Designing an antibody Fv against a chitin-binding domain protein

Our target is a chitin-binding type-2 domain-containing protein from Pomacea canaliculata: MSEKDKETVQCQKDCSGLAPGLYQSCTGCDNYLVCTKHGITRLGRCPSNKVWDDKRKKCRKTSLTCKSSASNELDPGTS

Our starting binder is this antibody Fv: VH: QVQLVESGGGLVKPGGSLRLSCAASGFTFSDYDMTWIRQAPGQGLEWVSYISYDGDEIYYADSVKGRFTISRDNAKNSLFLQMNSLRVEDTAVYYCARPGPYGRFDVWGQGTTVTVSS VL: DIQMTQSPSSLSASVGDRVTITCRASQSLYGVANWYQQKPGKAPKLLIYATSKLQSGVPSRFSGSGSGTDFTLTISSLQPEDFATYYCQQDDDGGQSTFGQGTRLEIK

In silico complex, binder last:
């Protein structure tokens, strides 16, 4: 496994300024943001016992970009 | 220069076995998940099996569960598919492919042909 | 099981035509799809990924759109080299990947 695969990925609070695609959500590891070309933000949910892997853009049992339990939620640093 | 090369295809009778290999070059094989996809003559593409970069997540199509085993050797940059209890409907060109983000397959081998007939 | 159904299964078109191929998934975990072109005797070639992103080296006459379970591949002005079979595909739960049955595009 290369050092690049362990890089921290910034979570996203909403789709503002983002190209269409799927992104790591700041609300937890069991979900992800769905961004459309019109800037609409939706939250997708991973199946049971899976967490979002932002490098692969999929839900997996283990993620290099989002750690469950020991480092649960990623906050965007608001408020 | 990224390349995948399959081998090990051939003619085999129903109930027989074959082992397919896929040799990877031009990229860090151990960083990537790998997938087998097949295509029967005149038919569409069918996903067969997936293995994660570290081997910890493995999945199979229902049509091959219990008969096929995917594996990898990261030290040898190689992916394998052990195919047991082969059936006529397993006749296909078998591709190894490298999945990327969003499940896209941007690198494919040339395919190896498996023919199962009596 | 999740299925992706392409429409039409085949079509004939002339050089210069605008061509649209659609793909409907019975379910879509991520709400994105990828598109491939395949010519006889060759491996598939990725055209569009994540619904609308153009793969490097693919001509801009190819475009993709869609959301949810409905996806579209468009060729804005058909060229002689575009006669091929086209597949949609998505990632599913359990590491599965699902392909549409294919659309054969023939020269008129």
């Amino acid at each position: 496994m290369s050092e690049k695969d362990k890089e921290t990925v910034q979570c996203q609070k909403d789709c503002s300024g983002l190209a269409p695609g799927l992104y790591q959500s700041c609300t937890g590891c069991d979900n992800y943001l769905v961004c459309t070309k019109h800037g609409i933000t939706r939250l997708g949910r991973c199946p049971s016992n899976k967490v979002w892997d932002d490098k692969r853009k999929k839900c997996r049992k283990t993620s290099l970009t989002c750690k469950s339990s020991a480092s649960n939620e990623l906050d965007p640093g608001t408020s | 220069q990224v390349q995948l090369v399959e081998s090990g295809g051939g003619l085999v009778k129903p109930g027989g076995s074959l082992r397919l290999s896929c040799a990877a070059s031009g990229f860090t094989f151990s960083d990537y998940d790998m997938t087998w996809i097949r295509q029967a003559p005149g038919q569409g593409l069918e996903w067969v099996s997936y293995i994660s970069y570290d081997g910890d997540e493995i999945y199979y199509a229902d049509s091959v569960k219990g008969r096929f085993t995917i594996s990898r050797d990261n030290a040898k940059n190689s992916l394998f598919l052990q195919m047991n209890s082969l059936r006529v409907e397993d006749t296909a060109v078998y591709y190894c492919a490298r999945p990327g983000p969003y499940g896209r397959f941007d690198v494919w081998g040339q395919g190896t042909t498996v023919t199962v007939s009596s | 099981d999740i299925q992706m159904t392409q429409s039409p299964s085949s079509l004939s078109a002339s050089v210069g035509d605008r061509v649209t191929i659609t793909c409907r998934a019975s379910q879509s975990l991520y709400g994105v799809a990828n598109w491939y072109q395949q010519k006889p005797g060759k491996a598939p070639k990725l055209l569009i990924y994540a619904t609308s992103k153009l793969q490097s080296g693919v001509p801009s006459r190819f475009s993709g759109s869609g959301s949810g379970t409905d996806f579209t591949l468009t060729i804005s002005s058909l060229q002689p080299e575009d006669f091929a079979t086209y597949y949609c595909q998505q990632d599913d739960d359990g590491g599965q990947s699902t392909f549409g049955q294919g659309t054969r595009l023939e020269i008129k």

Residues marked HC or LC belong to the binder's heavy or light chain, and all others to the target. Numbering runs sequentially along each chain, without an antibody scheme.

The site is rich in positive charge, with Lys57, Lys58 and Arg60 in strands and Lys50, Arg56 and Lys61 in loops. It also offers nonpolar surface at Leu22, Tyr32, Pro47 and Trp52.

Every structure and binding effect here is a computer prediction, and none has been measured. Each trial modifies the best design so far, which we call the template.

Trial 1. We begin with HC E57W in CDR-H2, where the glutamate rests against Lys61 and hydrogen-bonds to its backbone. The change is predicted to destabilize the complex severely, leaving no reliable binding arrangement. A bulky indole probably cannot reproduce the carboxylate's hydrogen bond or its fit with basic neighbors.

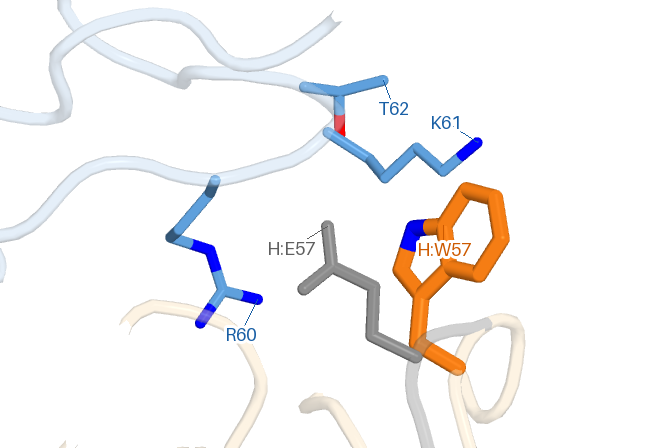
HC E57W beside Arg60, Lys61 and Thr62, with the old side chain gray, the new one orange and target residues blue. Throughout, dashed lines are the polar contacts of just the one model drawn; the text counts only contacts that most of the models share.

Trial 2. Next come HC Y53D, LC K53R and LC D93Q. HC Tyr53 lies against Arg56, LC Lys53 hydrogen-bonds to the Pro20 backbone, and LC Asp93 touches Pro47 and pairs with Lys50. Together they are predicted to destabilize the complex greatly, and the binder cannot be placed with confidence. Losing an aromatic contact and a salt bridge could explain this, but we cannot apportion blame.

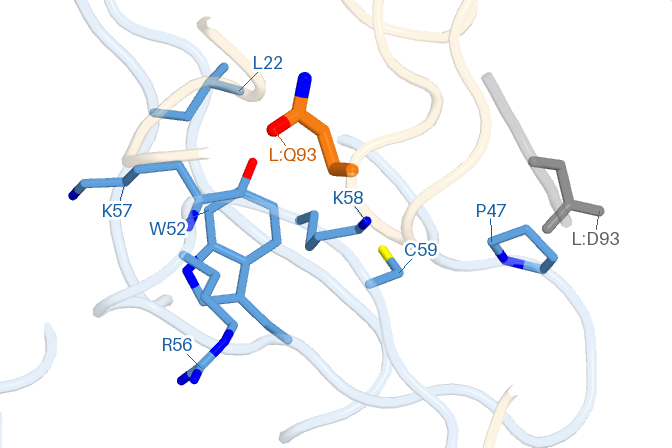
LC D93Q laid onto the template's pose, with target residues including Pro47, Trp52 and Lys58.

Trial 3. HC E57I puts a branched hydrocarbon in place of the glutamate that holds Lys61. The prediction is strong destabilization, again without a dependable pose. Since isoleucine and tryptophan both fare badly, nonpolar packing seems a poor substitute for this acid.

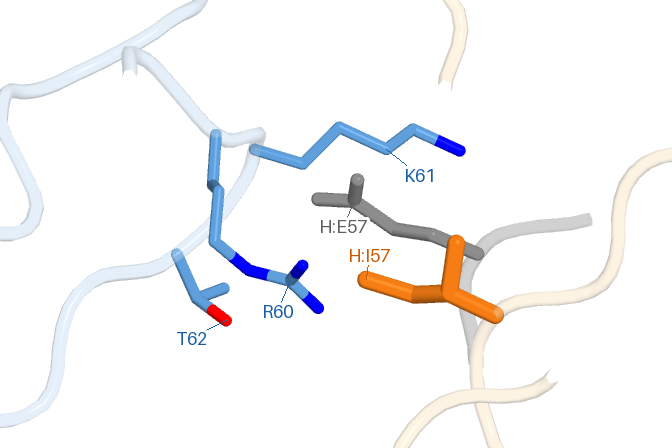
HC E57I near Arg60, Lys61 and Thr62.

Trial 4. We combine LC L29F, K53Q and D91N. LC Leu29 touches Pro47 and bonds through its backbone to Tyr32, LC Lys53 reaches Pro20, and LC Asp91 pairs with Lys58. This set is predicted to destabilize the complex. LC Phe29 keeps the backbone bond but loses Pro47, LC Gln53 only grazes Pro20, and LC Asn91 has no lasting partner. LC Asp93 also loses its Lys50 salt bridge, and new hydrogen bonds elsewhere apparently fail to compensate.

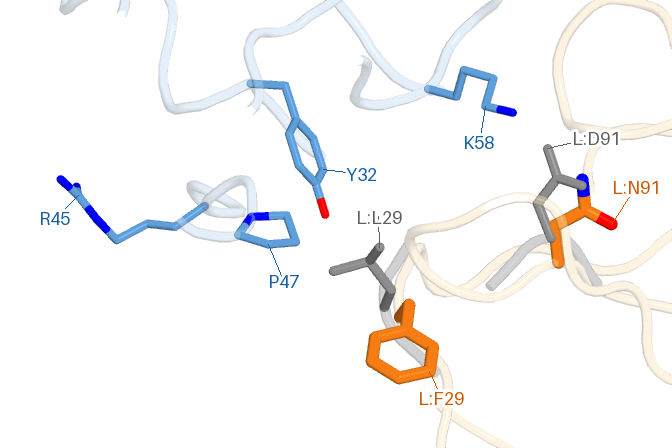
LC L29F and D91N with Tyr32, Arg45, Pro47 and Lys58.

Trial 5. LC D91E lengthens the CDR-L3 acid that pairs with Lys58 by one methylene. It is predicted to stabilize the complex, and becomes our template. The glutamate keeps the salt bridge and also packs against Lys58, while HC Tyr50 gains a hydrogen bond to that lysine and HC Tyr53 meets Arg60. The extra reach probably improves the fit while preserving the charge.

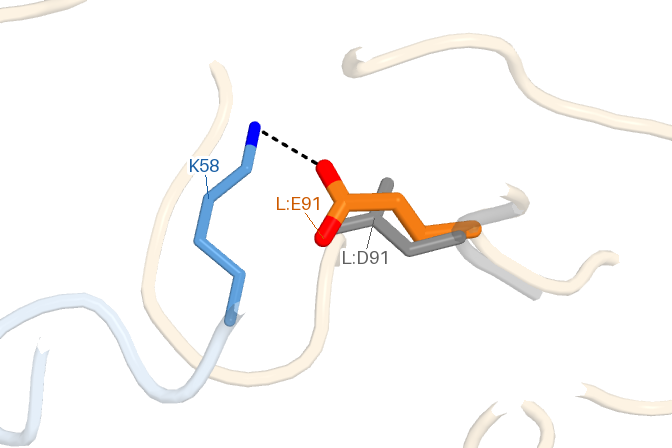
LC D91E beside Lys58.

Trial 6. HC G100T adds a side chain to a CDR-H3 glycine that just brushes Arg56. Predicted stability is essentially unchanged, so the template stays. The threonine finds no steady partner, which suggests that it is tolerated but contributes little.

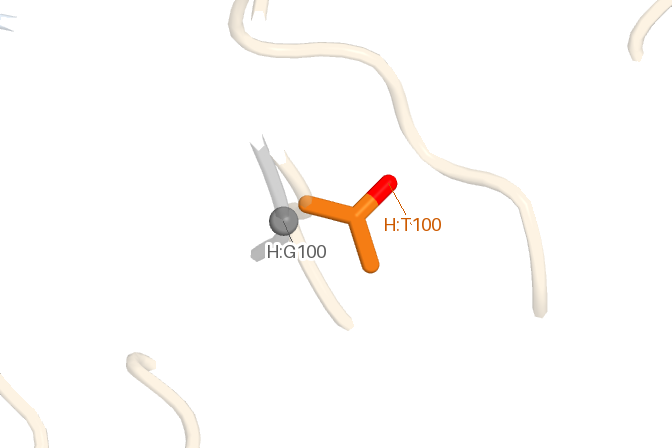
HC G100T, with no target residue close enough to draw.

Trial 7. In CDR-H1, HC D33Y replaces an aspartate that forms salt bridges with Arg56 and Arg60. This is predicted to destabilize the complex sharply, and no trustworthy pose emerges. Tyrosine likely leaves both arginines without a countercharge and may crowd them.

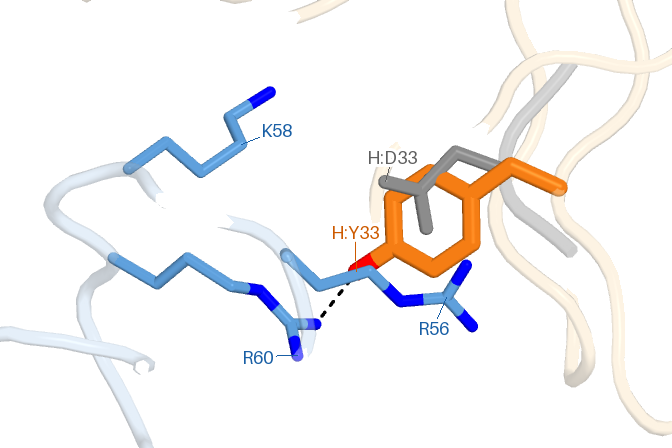
HC D33Y among Arg56, Lys58 and Arg60.

Trial 8. Now we make HC T28Y, E57T and Y59A. HC Thr28 has no steady contact, HC Glu57 now pairs with Arg60 as well as holding Lys61, and HC Tyr59 skims Lys50 and Lys61. Heavy destabilization is predicted, with the binder's placement uncertain. Given the earlier single changes, losing the glutamate is a plausible cause, though it is not isolated here.

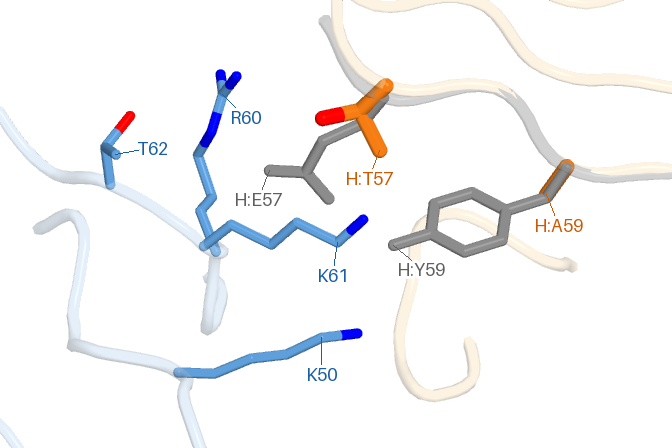
HC E57T and Y59A laid onto the template's pose, near Lys50, Arg60, Lys61 and Thr62.

Trial 9. HC Y102Q alters a CDR-H3 tyrosine that lies against Gly21, Leu22 and Lys57 and hydrogen-bonds to the Leu22 backbone. The complex is predicted to be far less stable and has no convincing pose. Glutamine can form hydrogen bonds, but presumably lacks the ring's reach and broad packing surface.

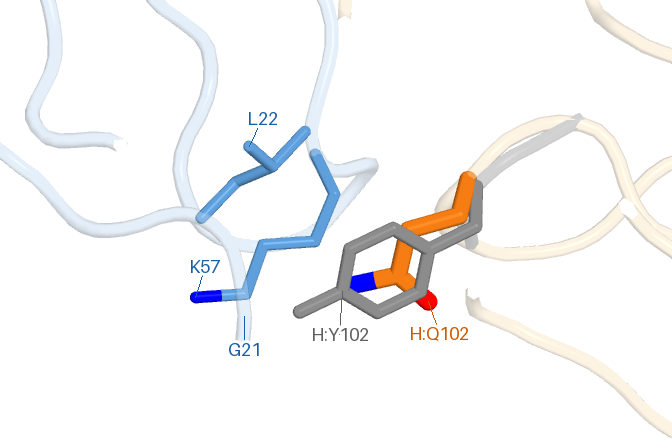
HC Y102Q with Gly21, Leu22 and Lys57.

Trial 10. We try HC D54V, HC Y59D and LC Y30G. The HC residues only brush the target, at Arg60 and at Lys50 and Lys61 respectively. LC Tyr30, in CDR-L1, packs against Leu22, Tyr32, Trp52, Lys58 and Cys59, and bonds to the Cys59 backbone. Predicted stability is about the same, and we keep the template. The binder shifts, and neither LC Gly30 nor HC Asp59 holds a contact. HC Val54 meets Thr62, while HC Tyr53 leaves Arg56 for Thr62 and Leu64. These new contacts may offset the lost ring.

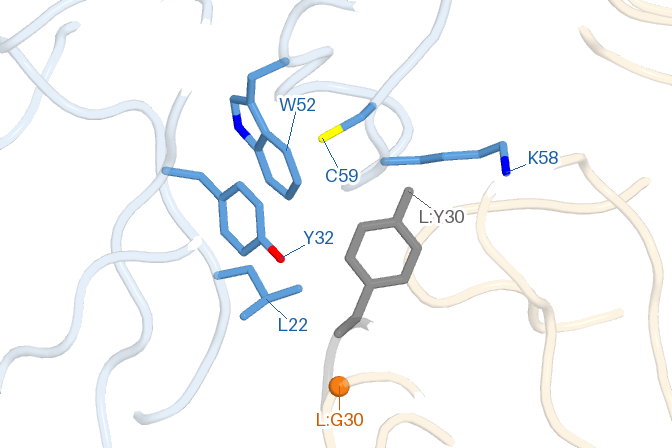
LC Y30G with Leu22, Tyr32, Trp52, Lys58 and Cys59.

Trial 11. LC G95L enlarges a CDR-L3 residue that lightly touches Lys58. The change is predicted to leave stability much as it was, and is not kept. Leucine packs against Lys58 and the HC gains contacts, but LC Leu29 loses Tyr32 and Pro47, and LC Tyr30 loses Lys58. Gains and losses seem to cancel.

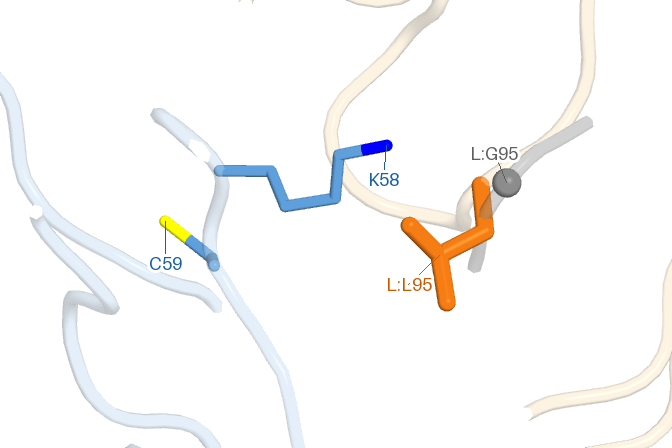
LC G95L near Lys58 and Cys59.

Trial 12. HC D33E, LC Y30R and LC G94S alter the acid bridging Arg56 and Arg60, the ring against Leu22, Tyr32 and Trp52, and a glycine grazing Lys50. They are predicted to destabilize the complex substantially. In a shifted pose, HC Glu33 scarcely reaches the arginines, LC Arg30 contacts only Leu22 and the Lys57 backbone, and LC Ser94 still grazes Lys50. Either of the first two changes could be responsible.

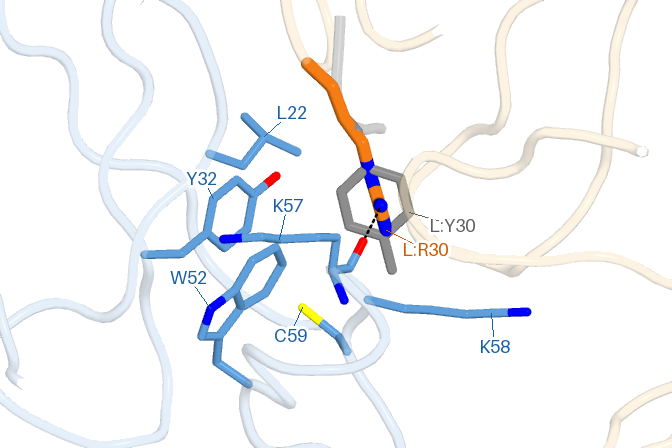
LC Y30R from the three-change variant, with Leu22, Tyr32, Trp52 and Lys57 to Cys59.

Trial 13. Here LC Y30R stands alone, replacing the ring that spans the nonpolar patch and bonds to Cys59. By itself it is predicted to destabilize the complex severely. Arginine again holds only Leu22 and the Lys57 backbone, and LC Asp93 loses its Lys50 salt bridge. Because glycine was tolerated in another combination, lost packing may be only part of the cost, with positive charge beside the lysines adding to it.

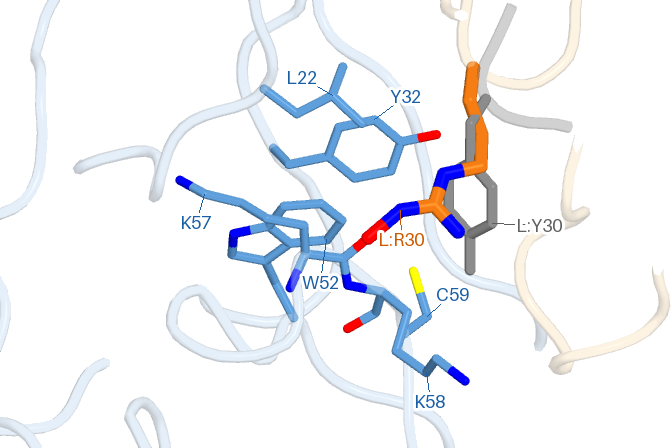
LC Y30R alone, with Leu22, Tyr32, Trp52 and Lys57 to Cys59.

Trial 14. HC Y102V shortens the side chain against Gly21, Leu22 and Lys57, while LC G94S and G95S replace glycines skimming Lys50 and Lys58. A large destabilization is predicted, and the pose is unresolved. That fits a need for the tyrosine ring, although the serines may contribute.

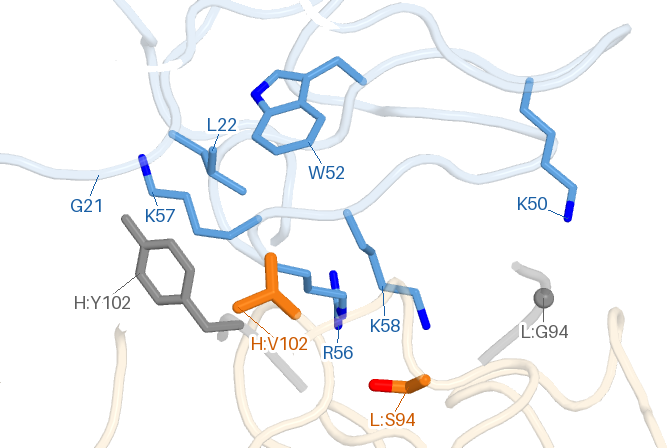
HC Y102V and LC G94S laid onto the template's pose, with target residues including Leu22, Lys50 and Lys57.

Trial 15. We introduce HC P99V, LC K53N and LC S97Y. Of the old residues, only LC Lys53 has a steady contact, with the Pro20 backbone. The combination is predicted to stabilize the complex, and all three changes enter the template. LC Tyr97 hydrogen-bonds to Lys58, HC Val99 brushes it, and HC Pro101 gains Arg56, while LC Asn53 lets go of Pro20. Enclosing Lys58 more fully may help, as may shedding a positive charge, but no single change can take the credit.

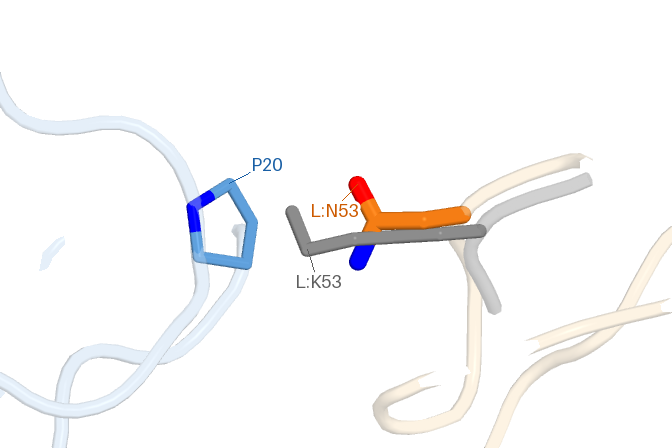
LC K53N near Pro20.

Trial 16. LC E91R reverses the charge that pairs with Lys58. This is predicted to destabilize the complex greatly. Arginine still packs against Lys58 and bonds to the Lys57 backbone, but its predecessor's salt bridge is gone. HC Asp33 loses its links to Lys58 and Arg60, and LC Tyr97 loses its hydrogen bond. Repulsion probably disrupts the whole network.

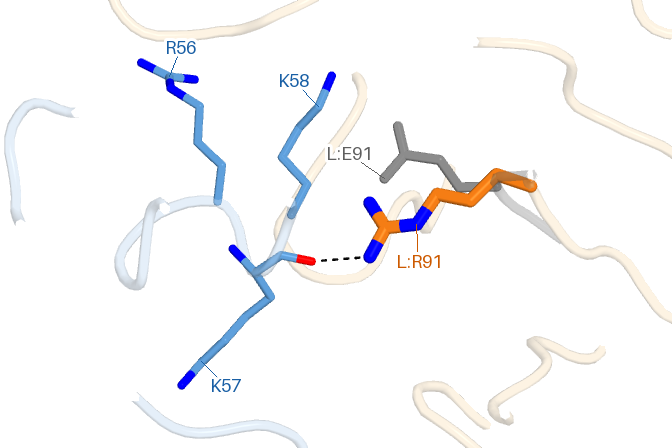
LC E91R with Arg56, Lys57 and Lys58.

Trial 17. LC Y30P puts proline where tyrosine covers the nonpolar patch and bonds to Cys59. The prediction is a less stable complex. Proline only grazes Leu22, Tyr32 and Val34, and neighboring LC Leu29 loses both its contacts. It likely covers too little surface and may reshape the loop.

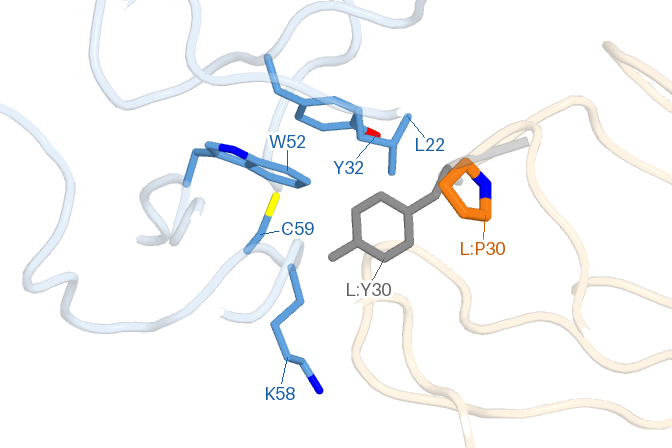
LC Y30P with Leu22, Tyr32, Trp52, Lys58 and Cys59.

Trial 18. HC E57D, LC Y30L and LC E91Y change the acid against Arg60 and Lys61, the ring on the nonpolar patch, and the acid paired with Lys58. Together they are predicted to destabilize the complex strongly. HC Asp57 pairs with Arg60 but misses the Lys61 backbone, and LC Leu30 covers only Leu22 and Tyr32. LC Tyr91 touches Lys58 and bonds to the Lys57 backbone, but forms no salt bridge. Each loss could contribute.

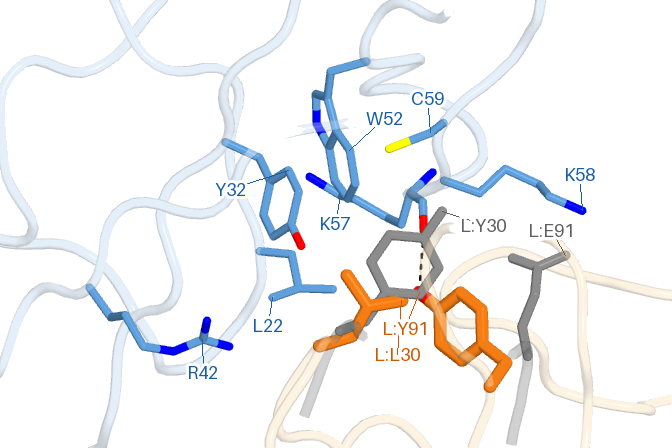
LC Y30L and E91Y with target residues including Leu22, Tyr32, Trp52, Lys57 and Lys58.

The best design overall comes from trial 15 and carries HC P99V with LC K53N, D91E and S97Y: VH: QVQLVESGGGLVKPGGSLRLSCAASGFTFSDYDMTWIRQAPGQGLEWVSYISYDGDEIYYADSVKGRFTISRDNAKNSLFLQMNSLRVEDTAVYYCARVGPYGRFDVWGQGTTVTVSS VL: DIQMTQSPSSLSASVGDRVTITCRASQSLYGVANWYQQKPGKAPKLLIYATSNLQSGVPSRFSGSGSGTDFTLTISSLQPEDFATYYCQQEDDGGQYTFGQGTRLEIK

Its complex is predicted to be far more stable than the starting one. Confidence in the interface is moderate, and HC Asp31 sits near the like-charged Glu3.

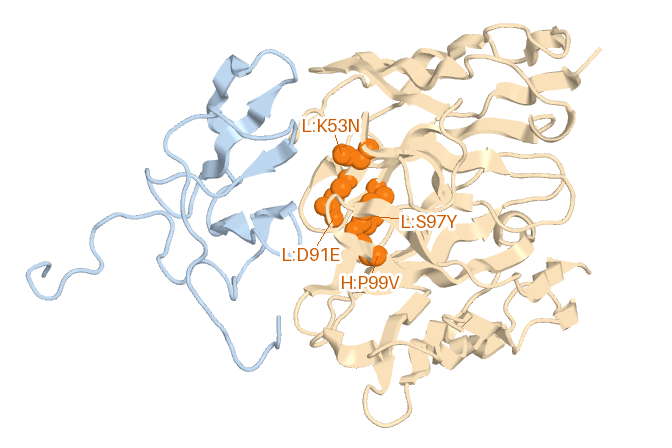
The final complex, with the target pale blue, the binder pale orange and side chains that differ from the start as orange spheres.

So what does this target want? The predictions favor acids placed precisely against its basic residues: aspartate at HC 33 for Arg56, Lys58 and Arg60, glutamate at HC 57 for Arg60 and Lys61, and the longer glutamate at LC 91 for Lys58. They also favor tyrosines that both pack and bond to backbone, at HC 102 against Leu22 and Lys57 and at LC 30 on the nonpolar patch. The latter was dispensable only in a shifted pose with other changes.

HC Tyr50 and LC Tyr97 add modelled hydrogen bonds to Lys58, and HC Tyr53 and LC Asp93 support the interface, though none was tested alone. The predictions argue against arginine at LC 30 or 91, proline at LC 30, giving up the ring at HC 102, and trading the key acids for hydrophobic bulk.